Biochemist: An arginine in a target loop lies between the antibody's heavy and light chains. The target is a peptidoglycan binding-like domain-containing protein from Rhizobiaceae, with this sequence: MDSSTYRERAGVLDGPDTRTAYLQRLLTRGRYAIGPIDGIVGKKTRAGIRAFQLASSLDQTGEFDAPTVARLRSIFEAKAAA

The starting antibody Fv, numbered sequentially along each chain, is: VH: EVQLQQSGPELVKPGASVKISCKASGYTFTEYDINWMKQSPEKSLEWIGEIWPDDGDITDNQKFKAKATLTVDKSSSTAYMQLKSLTSEDSAVYYCARNAGDYWGQGTSVTVSS VL: DIVLTQSPASLAVSLGQRATISCRASESLSPGQLYTSQWYQQKPGQPPKVLIYALSYRESGVPARFSGSGSGTDFSLNIHPVEEDDIAMYFCQQLTLKSVTFGGGTKLEIK

Structural biologist: That is target Arg31, which forms a salt bridge with heavy Glu50. All structures and binding outcomes here are computed, and none has been tested experimentally.

Biochemist: What do heavy Arg98Lys and Asn99His do?

Structural biologist: They are predicted to stabilize the complex, and both carry forward. In CDR-H3, Asn99 only grazes target Thr28, whereas histidine packs against target Thr28, Arg31 and Tyr32 and hydrogen-bonds to the Tyr32 backbone. Neither side chain at heavy 98 makes lasting contact, so the ring is the likelier cause, though it is not isolated.

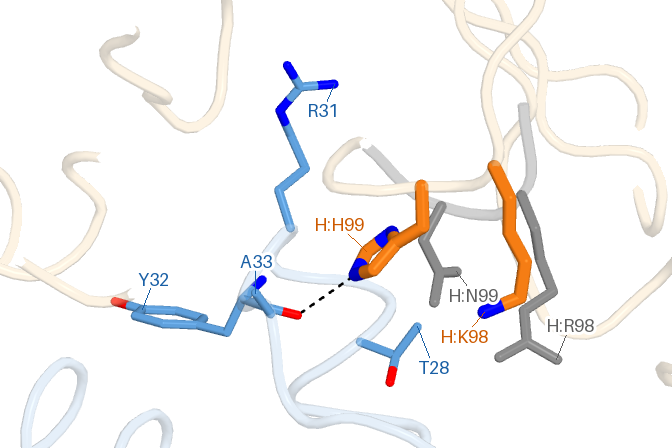
Heavy Asn99His and Arg98Lys near target Thr28, Arg31, Tyr32 and Ala33, with old side chains gray, new ones orange and target residues blue. Each close-up shows one of several predicted models, with close polar atoms joined by dashes; only those that persist from model to model count as bonds in the text.

Biochemist: On that design, what about light Tyr53Asp and Glu59Gln?

Structural biologist: This is a far poorer predicted binder, with no reliable placement. Framework Tyr53 packs against target Lys44, while Glu59 of CDR-L2 pairs with its charge. Aspartate apparently cannot make up for losing both ring and salt bridge.

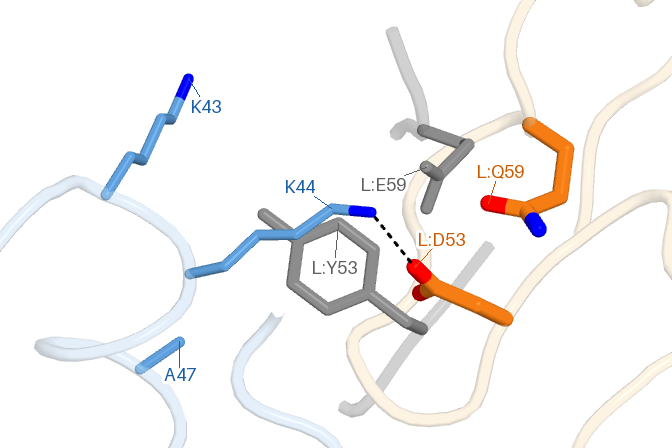
Light Tyr53Asp and Glu59Gln beside target Lys43, Lys44 and Ala47.

Biochemist: And light Tyr35Gly, Ala54Leu and Thr96Asp?

Structural biologist: The variant is less likely to bind, by the model. Tyr35 in CDR-L1 covers target Ala51 and Leu54, but glycine scarcely reaches Ala51. Light Leu54 gains packing on target Ala47, and Asp96 keeps the backbone hydrogen bond to target Arg31. Uncovering the nonpolar helix surface may outweigh that gain.

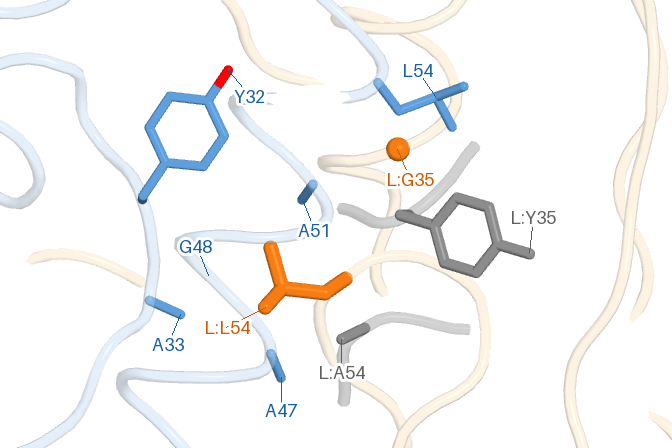
Light Ala54Leu and Tyr35Gly near target Ala47, Ala51 and Leu54.

Biochemist: How do light Tyr57Met and Leu97Tyr fare?

Structural biologist: They are predicted to destabilize the complex. Tyr57 in CDR-L2 lies against target Lys43 and Ala47; methionine holds only Lys43. In CDR-L3, Tyr97 trades leucine's contact with target Gly30 for Phe76, Lys79 and a backbone hydrogen bond to Arg31. The new contacts do not account for the decline, but the lost packing might.

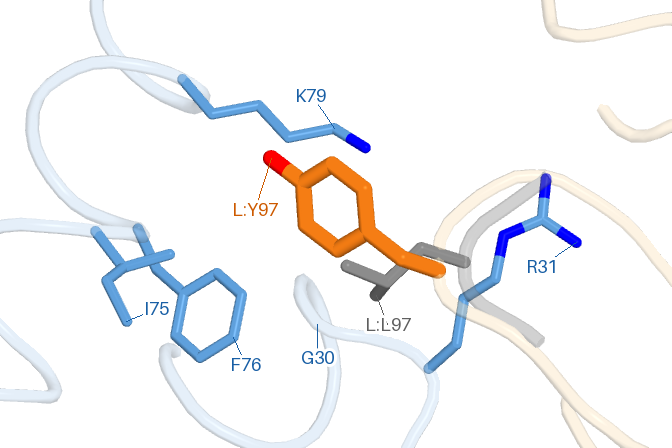
Light Leu97Tyr near target Gly30, Arg31, Phe76 and Lys79.

Biochemist: What follows from heavy Ala100Gly with light Leu95Glu and Ser99Asp?

Structural biologist: Binding becomes much less likely, by the model, and the pose is uncertain. Glycine removes the methyl group resting on target Ala33. Light Leu95 brushes target Arg31 and light Ser99 has a backbone hydrogen bond to it, so acids look suitable, but they may crowd heavy Glu50.

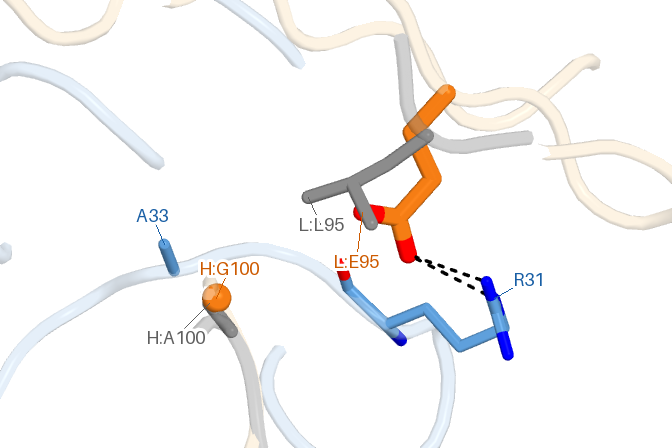
Light Leu95Glu and heavy Ala100Gly beside target Arg31 and Ala33.

Biochemist: Take heavy Glu31Asp, Trp52Phe and His99Glu.

Structural biologist: The result is a much poorer predicted binder that the model cannot dock convincingly. The replacements shorten the acid that reaches target Arg25, shrink the CDR-H2 ring on target Thr28 and Arg29, and remove the histidine ring. Any of these could matter.

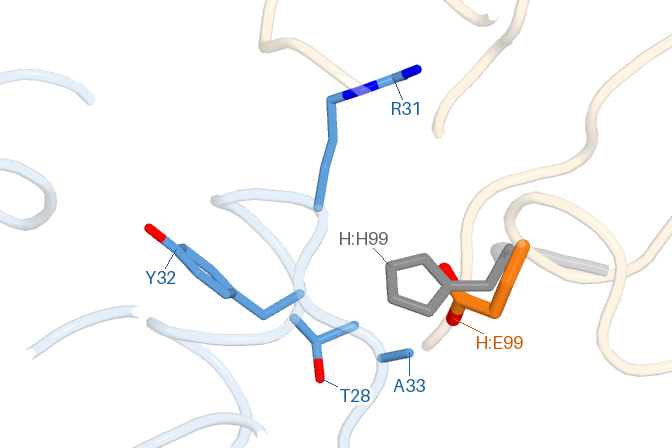
Heavy His99Glu, laid onto the earlier design's pose, near target Thr28, Arg31, Tyr32 and Ala33.

Biochemist: What about light Tyr57Asn and Leu97Trp?

Structural biologist: They are predicted to destabilize the complex severely, leaving no trustworthy pose. Asparagine is probably too small to span target Lys43 and Ala47, and tryptophan may fit badly where leucine meets target Gly30.

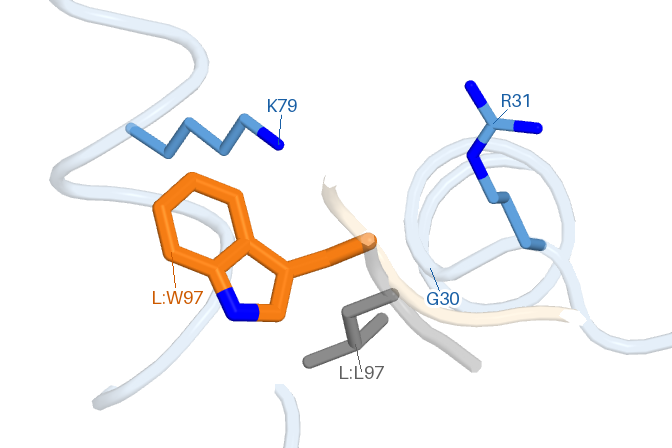
Light Leu97Trp near target Gly30, Arg31 and Lys79.

Biochemist: And heavy Trp52Asp with Asp55Tyr?

Structural biologist: By the model, this variant is far less likely to bind, and its placement is unresolved. Target Arg29 normally has Trp52 alongside it and Asp55 countering its charge. Exchanging the positions of ring and acid presumably spoils that geometry.

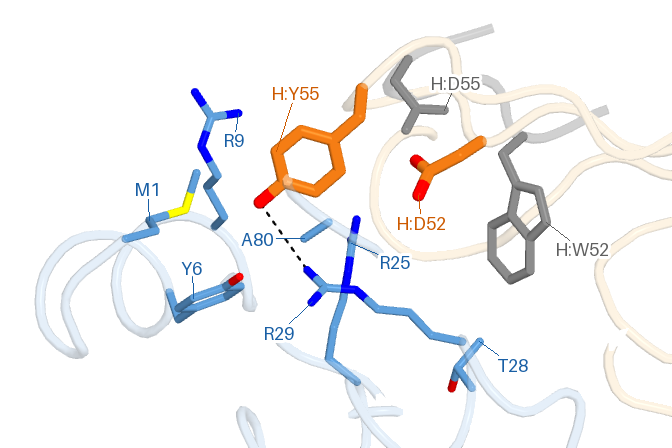
Heavy Asp55Tyr and Trp52Asp near target Arg25, Thr28 and Arg29.

Biochemist: How about light Tyr53Trp, Tyr57Arg and Thr96Ile?

Structural biologist: Together they make a far poorer predicted binder with no dependable pose. Tryptophan adds bulk against target Lys44, and arginine puts positive charge by target Lys43, where repulsion is plausible. Thr96 bonds to target Arg31 through backbone, so isoleucine's part is unclear.

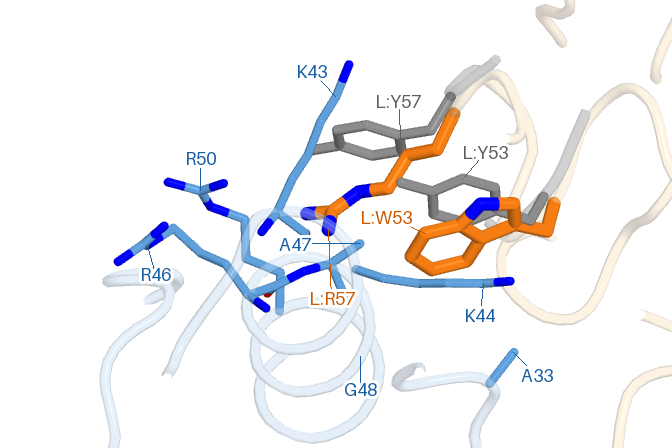
Light Tyr57Arg and Tyr53Trp, laid onto the earlier design's pose, near target Lys43, Lys44 and Ala47.

Biochemist: What happens with heavy Asp33Thr and light Tyr57Trp and Leu97Asn?

Structural biologist: Strong destabilization is predicted, and no clear arrangement emerges. Asp33 in CDR-H1 has no steady target contact to lose. Tryptophan may fit target Lys43 and Ala47 less well than tyrosine, while asparagine gives up leucine's nonpolar surface against target Gly30.

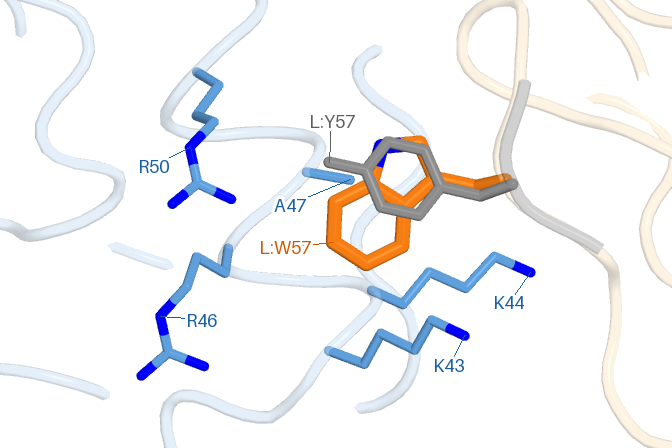
Light Tyr57Trp, laid onto the earlier design's pose, near target Lys43, Lys44 and Ala47.

Biochemist: And heavy His99Asn with light Tyr57Gln?

Structural biologist: That gives a poorer predicted binder. Asparagine keeps only a hydrogen bond to the target Thr28 backbone, and glutamine makes no lasting contact. The antibody shifts, and target Arg25 changes partners from heavy Glu31 to heavy Asp54. The two rings may help fix the orientation.

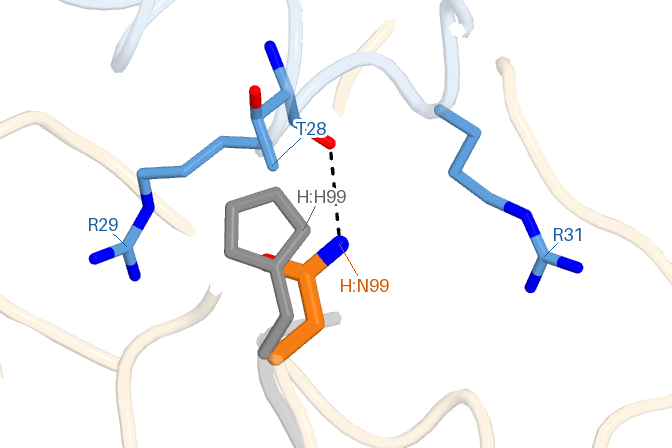
Heavy His99Asn near target Thr28, Arg29 and Arg31, with the old binder laid onto the new pose.

Biochemist: What does heavy Glu31Trp do alone?

Structural biologist: It is predicted to stabilize the complex, and it joins heavy Lys98 and His99 in the best design so far. This CDR-H1 position gives up its salt bridge to target Arg25, packing against that residue instead while still touching target Ile37. Arginine's hydrocarbon stem and flat tip both suit an aromatic ring, which seems worth more here than charge pairing.

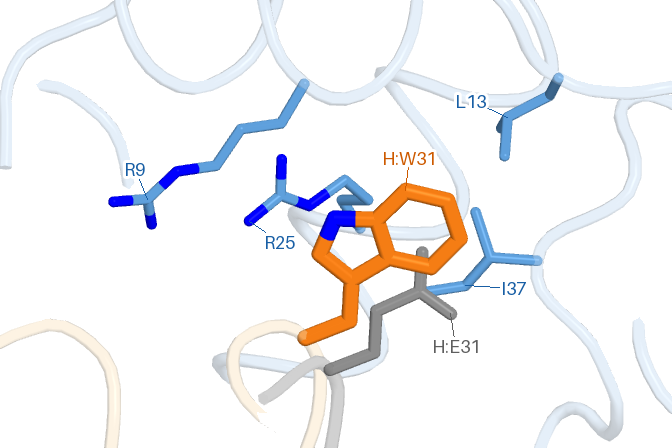
Heavy Glu31Trp among target Arg9, Leu13, Arg25 and Ile37.

Biochemist: From there, what about heavy Glu50Trp and Lys98Arg with light Leu95Asp?

Structural biologist: This is a better predicted binder, and all three carry forward. Trp50 in CDR-H2 packs on target Arg31 without glutamate's salt bridge. Light Asp95, where leucine made only glancing contact, now supplies one, as does heavy Asp33. Backbone hydrogen bonds from light Thr96 and Ser99 disappear, and restored heavy Arg98 makes no steady contact. A ring plus flanking acids appears to suit this arginine, though no single replacement can take the credit.

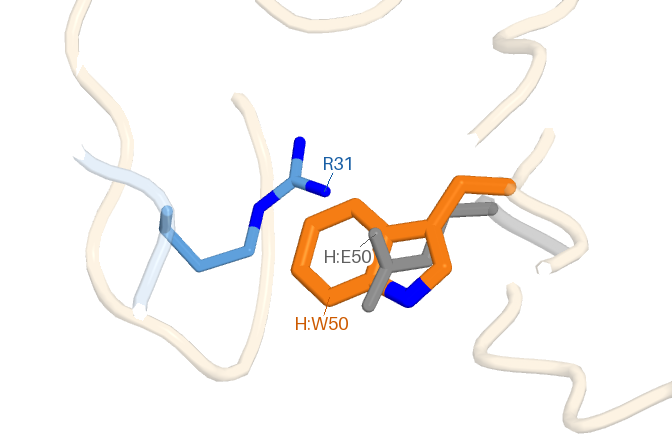
Heavy Glu50Trp beside target Arg31.

Biochemist: How do heavy Trp31Asp, Trp50Glu and Trp52Phe compare with that design?

Structural biologist: They make binding far less likely, by the model. Trp31 by now covers target Leu13, Arg25 and Ile37, while aspartate keeps only Ile37. Glu50 recovers its salt bridge to target Arg31, but Phe52 lacks tryptophan's reach to that residue, and the pose moves. Lost aromatic surface is the likely cost.

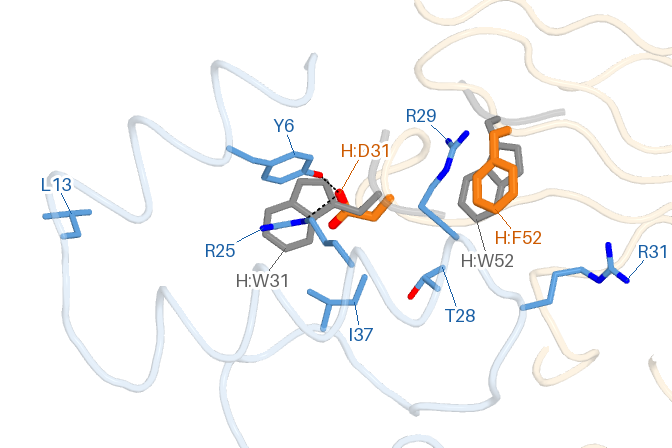
Heavy Trp31Asp and Trp52Phe near target Leu13, Arg25, Thr28, Arg29, Arg31 and Ile37.

Biochemist: And heavy Trp52Phe and His99Glu with light Asp95Gly?

Structural biologist: The complex is predicted to be much less stable, with no credible pose. All three original side chains touch target Arg31, so shrinking one ring, removing another and deleting a salt bridge probably dismantles its pocket.

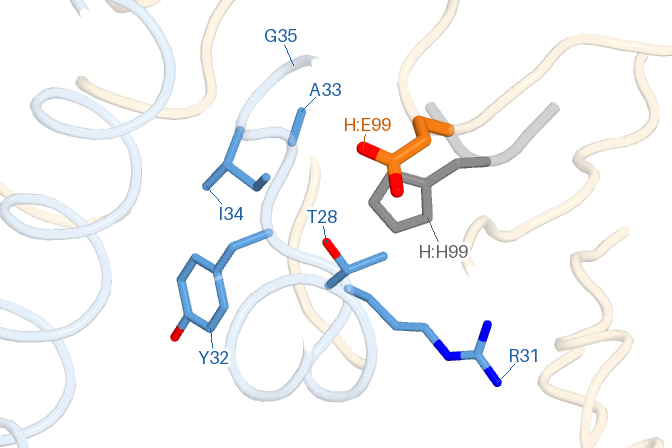
Heavy His99Glu near target Thr28, Arg31, Tyr32 and Ala33.

Biochemist: What of heavy Tyr32Trp and Trp50Glu with light Tyr35Trp?

Structural biologist: They yield a much poorer predicted binder. Heavy Trp32 packs on target Thr28 and Ile37 but loses tyrosine's hydrogen bond to the Ile37 backbone. Glu50 trades packing on target Arg31 for a salt bridge, and light Trp35 keeps the same partners as tyrosine. The missing hydrogen bond and ring may both contribute.

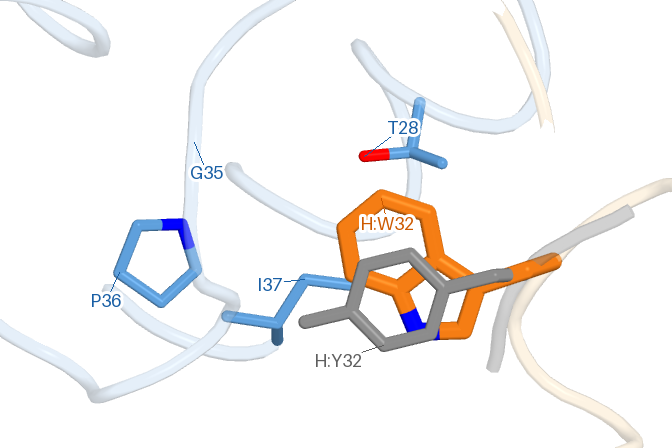
Heavy Tyr32Trp near target Thr28, Gly35, Pro36 and Ile37.

Biochemist: And heavy Trp52Asp by itself?

Structural biologist: It is predicted to destabilize the complex. Aspartate finds a salt bridge with target Lys79 but abandons the packing on target Thr28, Arg29 and Arg31. Heavy Asp55 and Asp57 also lose their salt bridges to Arg29, suggesting that the tryptophan holds that arginine in position.

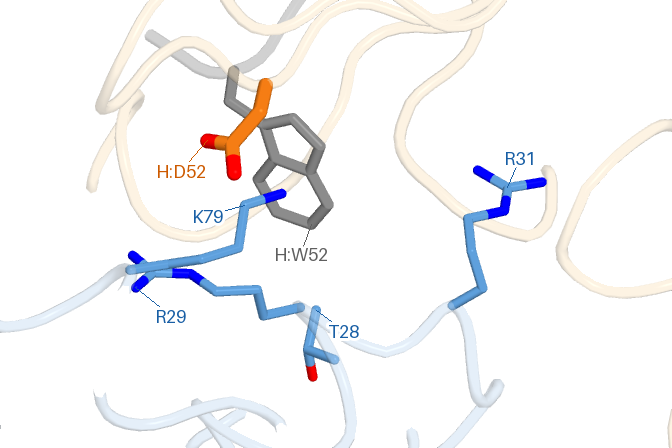
Heavy Trp52Asp near target Thr28, Arg29, Arg31 and Lys79.

Biochemist: Which design is best overall?

Structural biologist: The one carrying heavy Glu31Trp, Glu50Trp and Asn99His with light Leu95Asp. It is a far better predicted binder than the start, and its interface is modeled with confidence: VH: EVQLQQSGPELVKPGASVKISCKASGYTFTWYDINWMKQSPEKSLEWIGWIWPDDGDITDNQKFKAKATLTVDKSSSTAYMQLKSLTSEDSAVYYCARHAGDYWGQGTSVTVSS VL: DIVLTQSPASLAVSLGQRATISCRASESLSPGQLYTSQWYQQKPGQPPKVLIYALSYRESGVPARFSGSGSGTDFSLNIHPVEEDDIAMYFCQQDTLKSVTFGGGTKLEIK

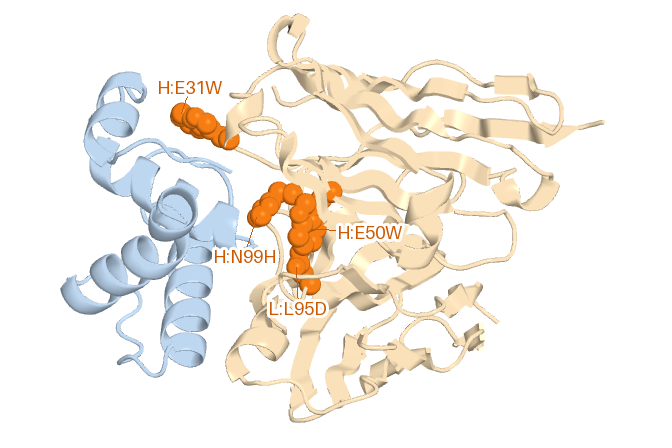
The whole final complex, with the target pale blue, the binder pale orange and side chains that differ from the start as orange spheres.

Biochemist: So what does this target want from a binder?

Structural biologist: The predictions favor rings against its arginines, with acids alongside. Target Arg31 is enclosed by heavy Trp50, Trp52 and His99 and paired with heavy Asp33 and light Asp95. Target Arg29 takes heavy Trp52 plus Asp55 and Asp57, while target Arg25 and Ile37 suit heavy Trp31. Single replacements support the tryptophans at heavy 31 and 52; the other preferences rest on combined changes.

The model also favors keeping heavy Tyr32 for its hydrogen bond to target Ile37, light Tyr35 over target Ala51 and Leu54, and light Leu97 against target Gly30. The target's Lys43, Lys44 and Ala47 suit light Tyr53, Tyr57 and Glu59. The predictions argue against trading these rings for small or charged side chains, enlarging the tyrosines indiscriminately, or placing positive charge by the lysines.